Researcher: The target is the HTH LytTR-type domain of the transcriptional regulatory protein LytR from Staphylococcus aureus: LPVEIDDKIHMLKQQNIIGIGTHNGITTIHTTNHKYETTEPLNRYEKRLNPTYFIRIHRSYIINTKHIKEVQQWFNYTYMVILTNGVKMQVGRSFMKDFKASIGL

The starting nanobody is: QLQLVESGGGLVQAGGSMRLSCAASGFDVNAGMGWHRQAPGKQRELVAKIARDITIYDDSVKGRFTISRDNTKNTVYLQMNSLKVEDTAVYYCAATFYIGRDEIEYWGQGTQVTVSS

Predicted starting complex, target first:
Amino acid sequence: LPVEIDDKIHMLKQQNIIGIGTHNGITTIHTTNHKYETTEPLNRYEKRLNPTYFIRIHRSYIINTKHIKEVQQWFNYTYMVILTNGVKMQVGRSFMKDFKASIGL
Amino acid sequence: QLQLVESGGGLVQAGGSMRLSCAASGFDVNAGMGWHRQAPGKQRELVAKIARDITIYDDSVKGRFTISRDNTKNTVYLQMNSLKVEDTAVYYCAATFYIGRDEIEYWGQGTQVTVSS
């Protein structure tokens, strides 16, 4: 996965990516050993990631299904996903049906 | 054909432990498997579910109940520790699989769990 930071391209191994979140125009890529911040939109990364392992679960979140530690019931009949690095990412209401079918829950 | 058979229910004192088993036949071992319960006068509610390596628990049982799966026996277990009178219910095994986005569920006949004070 190519990620541009300060005019330098980092080639991230997708297997090491835990999840990707965006907040206030900043996209954070969580990996097993470091996190990267970029201004590129979440949709750009969604197109580049292997859909066998990565799913969009919220307008703000993409997760690697191999890095799910735990799933919890959450508000409004949604789920909270807890990733292997301890980061929490809510499944959006409109993403729930696809999330459940993808995971088998 | 497709079959789910629960066992292990019965009477137990509060604070005690019990293990429920659900033997599945005719299901893919990777199907989502879970336990629901129905107390008198209440609707059936999720207790715990396992799919792949992912588990989900109802908040009322977290830290006390553990769901697990033995794929060699095609069997799902619910270990129930620190039981409370409120845990009294009929416990149903359920299997979930998907045709596209359509959820299909199969249910066992249920096993009674009674927790006395």
């Amino acid at each position: 996965l190519p990620v541009e930071i300060d005019d330098k391209i980092h080639m991230l191994k997708q297997q090491n990516i835990i999840g990707i979140g965006t907040h206030n125009g900043i996209t954070t890529i969580h990996t097993t050993n470091h996190k990267y911040e970029t201004t590129e939109p979440l949709n750009r990364y969604e197109k580049r990631l292997n859909p066998t392992y990565f799913i969009r679960i919220h307008r703000s979140y993409i997760i690697n299904t191999k890095h799910i530690k735990e799933v919890q019931q959450w508000f409004n009949y949604t789920y909270m996903v807890i990733l292997t690095n301890g980061v929490k990412m809510q499944v959006g209401r409109s993403f729930m049906k696809d999330f459940k079918a993808s995971i088998g829950l | 054909q497709l079959q789910l058979v629960e066992s292990g229910g019965g009477l137990v004192q509060a604070g005690g432990s019990m293990r429920l088993s659900c033997a599945a036949s005719g299901f893919d071992v990777n199907a989502g498997m879970g336990w629901h319960r129905q107390a008198p006068g209440k609707q059936r509610e999720l207790v715990a579910k396992i799919a792949r390596d992912i588990t989900i628990y109802d908040d009322s049982v977290k830290g006390r109940f553990t769901i697990s799966r033995d794929n060699t026996k095609n069997t799902v277990y619910l270990q129930m520790n620190s039981l409370k009178v409120e845990d009294t219910a009929v416990y149903y095994c359920a299997a979930t699989f998907y045709i596209g986005r359509d959820e299909i569920e199969y249910w066992g006949q249920g096993t009674q769990v009674t927790v006395s004070s």

Modeller: All structures and outcomes here are computed predictions, untested by experiment.

Researcher: Numbering sequentially along each chain, how do isoleucine in place of the binder's Phe97 and tryptophan in place of Tyr98 look for binding?

Modeller: Mildly promising: predicted binding improves slightly, and this candidate becomes the baseline. In CDR3, Tyr98 lies against target Lys100, Ala101, Gly104 and Leu105, a helix end and its tail. Tryptophan covers these and reaches target Lys97, though a hydrogen bond to the Leu105 backbone goes. Binder Gly32 gains a backbone bond to target Gly104. Neither side chain at binder position 97 makes lasting contact, so the larger ring may be what helps, but the replacements are not separated.

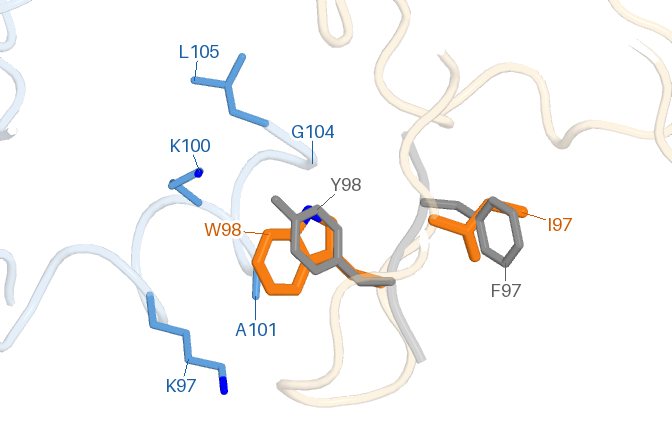
Tryptophan in place of Tyr98 and isoleucine in place of Phe97, old side chains gray and new orange, with target Lys97, Lys100, Ala101, Gly104 and Leu105 in blue. The close-ups each come from a single predicted structure, whose polar contacts are dashed; some don't hold up in repeat predictions, and the text doesn't count them.

Researcher: Do lysine in place of Arg52 and leucine in place of Ile56 leave the binder's affinity intact?

Modeller: Yes, predicted affinity is about the same, and the baseline stays. In CDR2, neither Arg52 nor lysine holds onto the target. Leucine keeps isoleucine's contacts with target Val71, Tyr79 and Leu105 and adds Gln72. The loss of binder Gly32's backbone bond, and like charges drawing closer across the interface, may offset any gain.

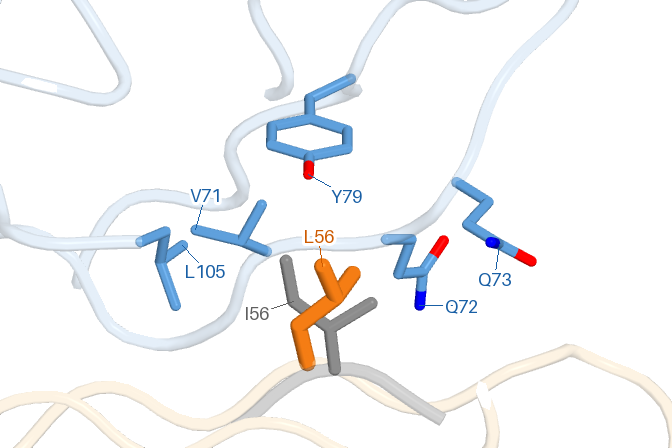
Leucine in place of Ile56, with target Val71, Gln72, Gln73, Tyr79 and Leu105.

Researcher: Do valine in place of the binder's Ile54 and lysine in place of Glu103 improve recognition of the target?

Modeller: No; modelled recognition is essentially unaffected, and neither is kept. Valine, though smaller, meets the same hydrophobic patch of target Ile68, Val71 and Ile103. Binder Glu103 only grazes target Lys100 and the lysine has no stable partner, which may be why reversing the charge seems to cost little.

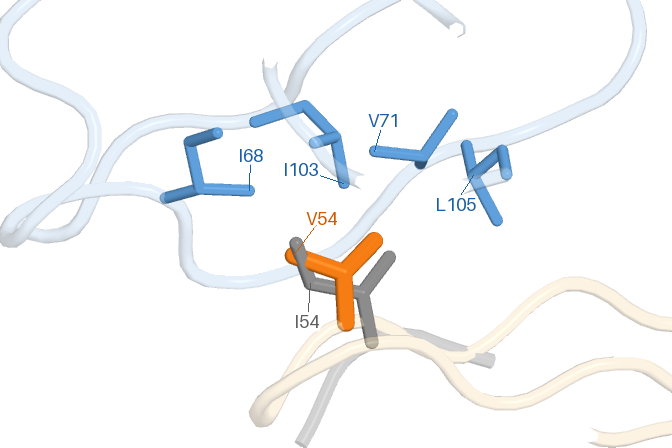
Valine in place of Ile54, with target Ile68, Val71, Ile103 and Leu105.

Researcher: Categorise leucine in place of both Met33 and Ile56 in the binder: affinity-enhancing, affinity-reducing or affinity-neutral.

Modeller: Affinity-enhancing in the prediction, making this the baseline. Leu56 trades target Leu105 for Gln72 while keeping Val71 and Tyr79. Next door, binder Thr55 now forms a backbone hydrogen bond with Val71 in the target's strand. Binder Trp98 gains a bond to the target's Leu105 backbone but leaves Lys97, and binder Gly32 loses its bond. Position 33 in CDR1 has no persistent contact either way. Since Leu56 brings no gain alongside Lys52, Leu33 may help indirectly, though it never appears alone.

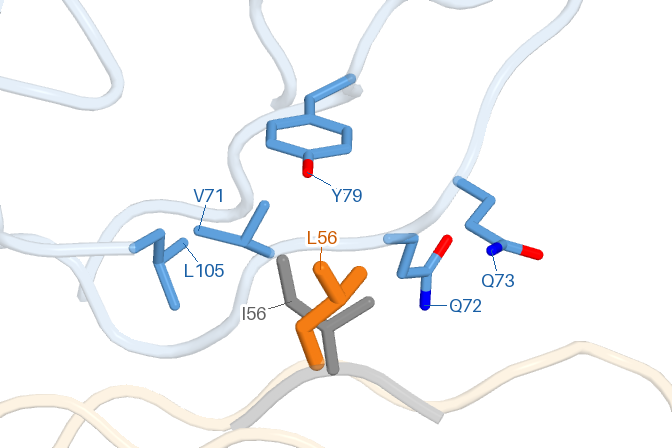
Leucine in place of Ile56, with target Val71, Gln72, Gln73, Tyr79 and Leu105.

Researcher: Up, down or flat: binding with valine in place of both Ile54 and Thr55 in the binder?

Modeller: Down, as predicted, so the baseline stands. Val55 keeps the backbone bond and adds contact with target Glu70, but Val54 no longer reaches target Ile103, and binder Trp98 loses its hydrogen bond. Val54 is tolerated in the earlier candidate, so the cost may come from Val55 or from the shorter side chain fitting less well in this setting.

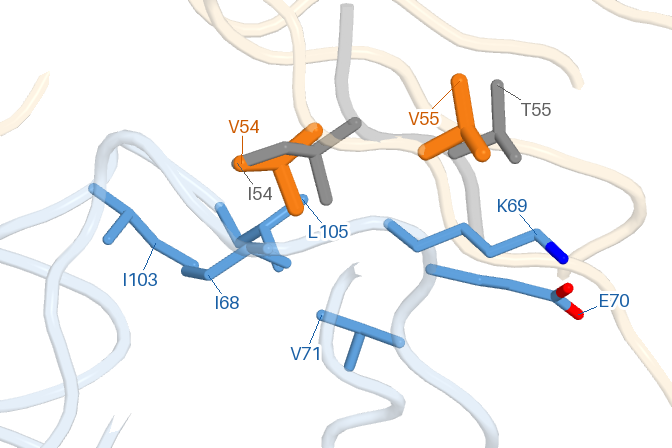
Valine in place of Ile54 and Thr55, with target Ile68, Glu70, Val71 and Ile103.

Researcher: How do tyrosine in place of the binder's Ile54 and alanine in place of Arg101 look for binding?

Modeller: Poor; predicted binding deteriorates sharply, and both are dropped. In the baseline, Ile54 sits on the hydrophobic patch and Arg101 forms a salt bridge with target Asp98. Tyrosine may be too bulky for the patch, and alanine cannot pair with an acid. The candidate has no reliable placement, so its new contacts are unknown.

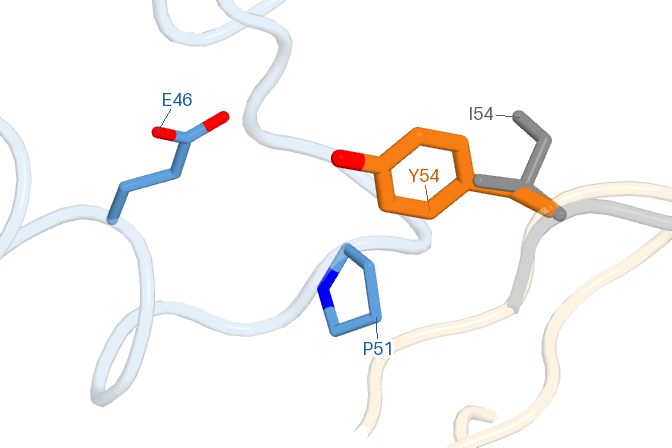
Tyrosine in place of Ile54, with the old binder laid onto the new pose and target Glu46 and Pro51 drawn.

Researcher: Do tyrosine in place of Asp58 and asparagine in place of Arg101 leave the binder's affinity intact?

Modeller: No, computed affinity drops steeply, and the baseline remains. Tyr58 rests against target Gln73, which aspartate only brushes. Asn101 hydrogen-bonds with target Lys97 and Asp98 but, being neutral, gives up the salt bridge. Binder Lys62 also loses its salt bridge to target Glu70, and binder Ile54 leaves target Val71. New contacts from binder Arg52 and Tyr57 apparently do not compensate, suggesting that the charge pairs matter.

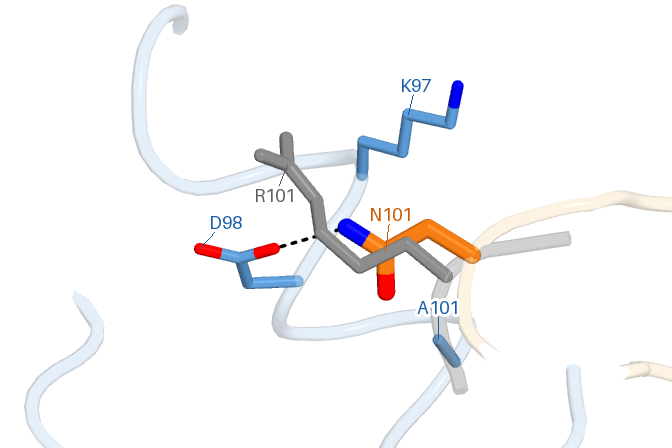
Asparagine in place of Arg101, with target Lys97, Asp98 and Ala101.

Researcher: Do tryptophan in place of the binder's Lys49 and glutamate in place of Trp98 improve recognition?

Modeller: No, predicted recognition worsens greatly, and neither is kept. Both original residues touch target Leu105, and Trp98 also covers the helix end. Glutamate lacks that broad ring surface, while tryptophan at 49 may crowd the target's tail. With no dependable pose, both explanations are inferences.

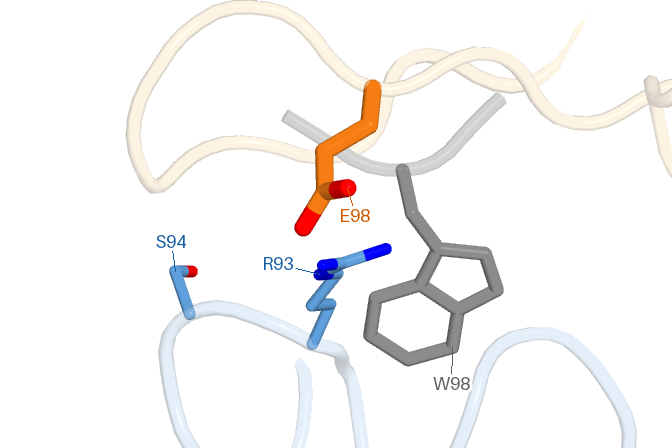
Glutamate in place of Trp98, with the old binder laid onto the new pose and target Arg93 and Ser94 drawn.

Researcher: How would you categorise isoleucine in place of the binder's Ala51 with phenylalanine in place of Leu56?

Modeller: Strongly affinity-reducing, as modelled, so the baseline holds. Ala51 fits against target Gly104 and Leu105, and Leu56 against target Val71, Gln72 and Tyr79. Both replacements add bulk where the surfaces already meet, so crowding is plausible, but the resulting complex is too uncertain to show it.

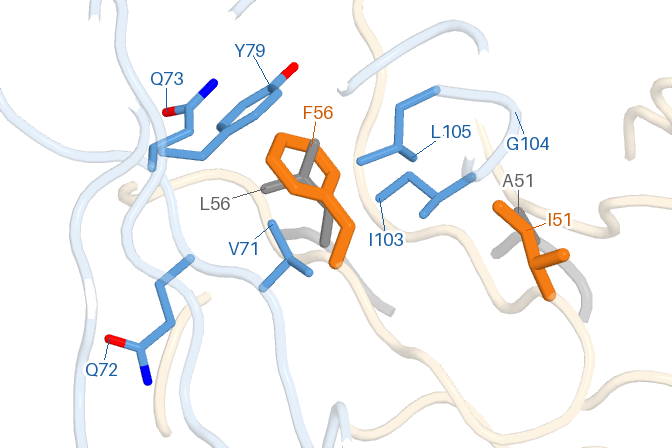
Phenylalanine in place of Leu56 and isoleucine in place of Ala51, with target Val71, Gln72, Tyr79, Gly104 and Leu105.

Researcher: Up, down or flat: binding with valine in place of the binder's Lys49 and phenylalanine in place of Asp58?

Modeller: Far down in the prediction, and both are discarded. Lysine's long chain reaches target Leu105, which valine may miss. Phenylalanine puts a large nonpolar ring where aspartate just skims target Gln73. No trustworthy pose emerges, and either replacement could be responsible.

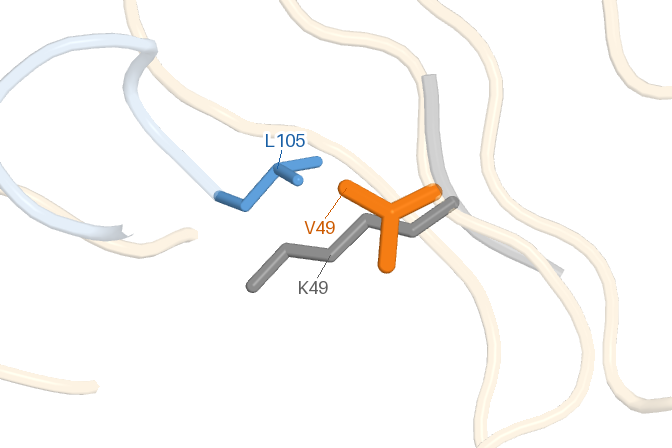
Valine in place of Lys49, with target Leu105.

Researcher: How do leucine in place of the binder's Ile54 and phenylalanine in place of Thr96 look for binding?

Modeller: Poor; expected binding deteriorates severely, leaving the baseline as it is. Leucine branches differently from isoleucine and may fit the hydrophobic patch less well. Thr96 lies at the fringe of target Leu105, where a ring may lack room. The binder cannot be placed confidently, so contacts do not settle the cause.

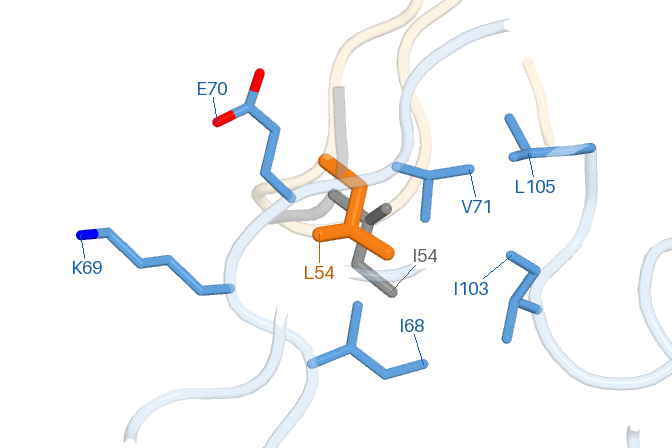
Leucine in place of Ile54, with target Ile68, Val71, Ile103 and Leu105.

Researcher: Do glutamate in place of Asp53 and arginine in place of Ile99 leave the binder's affinity intact?

Modeller: Predicted affinity actually increases slightly, and this candidate becomes the baseline. Neither position, in CDR2 and CDR3 respectively, touches the target consistently before or after, so the contacts do not explain the gain.

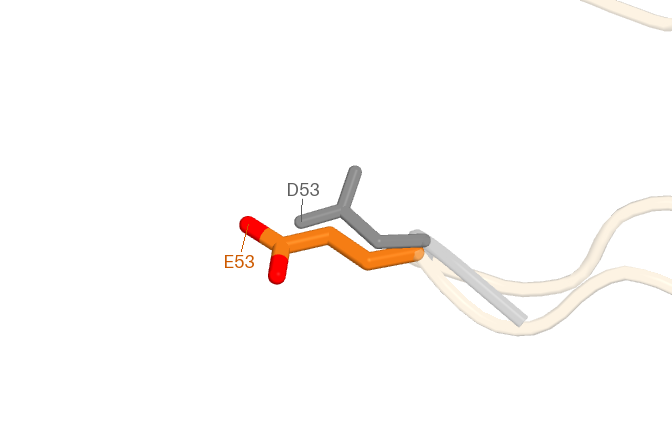
Glutamate in place of Asp53, with no target residue near enough to draw.

Researcher: Do leucine in place of the binder's Thr55 and glutamate in place of Trp98 improve recognition?

Modeller: No, modelled recognition is far worse, with no credible pose, and neither is kept. Thr55 bonds to target Val71 through its backbone, which leucine could in principle do too. Trp98 stretches from target Lys97 to Leu105. Both candidates with Glu98 fare badly, suggesting that an acid near the target's lysines cannot stand in for the ring, although each carries a second replacement.

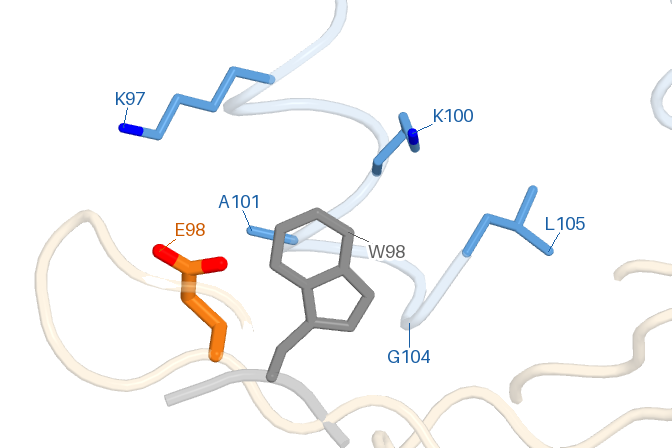
Glutamate in place of Trp98, with target Lys97, Lys100, Ala101, Gly104 and Leu105.

Researcher: How would you categorise serine in place of the binder's Val29 with glutamate in place of Ile97?

Modeller: Affinity-neutral in the prediction, so the baseline is unchanged. These CDR1 and CDR3 positions make no lasting target contact in either form, which may explain their tolerance. Contacts gained elsewhere, including binder Gly32's backbone bond to target Gly104, bring no clear benefit.

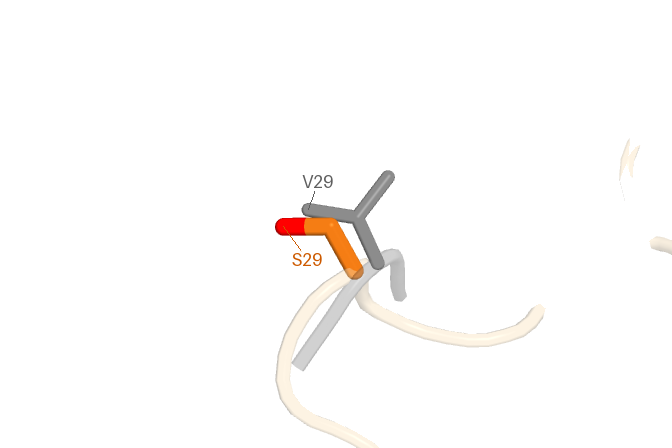
Serine in place of Val29, with no target residue near enough to draw.

Researcher: Which design is best overall?

Modeller: The one carrying Leu33, Glu53, Leu56, Ile97, Trp98 and Arg99. Its predicted binding is far better than the starting design's, with moderate confidence in the interface. Its sequence is: QLQLVESGGGLVQAGGSMRLSCAASGFDVNAGLGWHRQAPGKQRELVAKIAREITLYDDSVKGRFTISRDNTKNTVYLQMNSLKVEDTAVYYCAATIWRGRDEIEYWGQGTQVTVSS

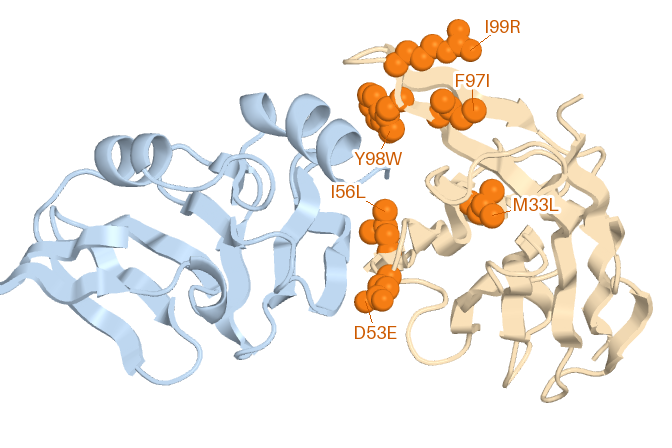
The whole final complex, target pale blue and binder pale orange, with side chains that differ from the start as orange spheres.

Researcher: What does this target want from a binder?

Modeller: The predictions favor closely fitted nonpolar contacts flanked by charge pairs. In CDR3, that means a broad aromatic at 98 over the target's helix end and tail, and arginine at 101 pairing with target Asp98. In CDR2, they favor a long lysine at 49 and a small alanine at 51 against target Leu105, isoleucine at 54 on target Ile68, Val71 and Ile103, and a medium aliphatic such as leucine at 56 by target Tyr79. The backbone of binder Thr55 bonds to target Val71, and framework Lys62 pairs with target Glu70.

They disfavor glutamate at binder position 98, removing the charge at 101, replacing Lys49, and adding bulk at 51, 54, 56, 58 or 96. Each of those warnings rests on paired replacements, so the blame on any single position remains an inference.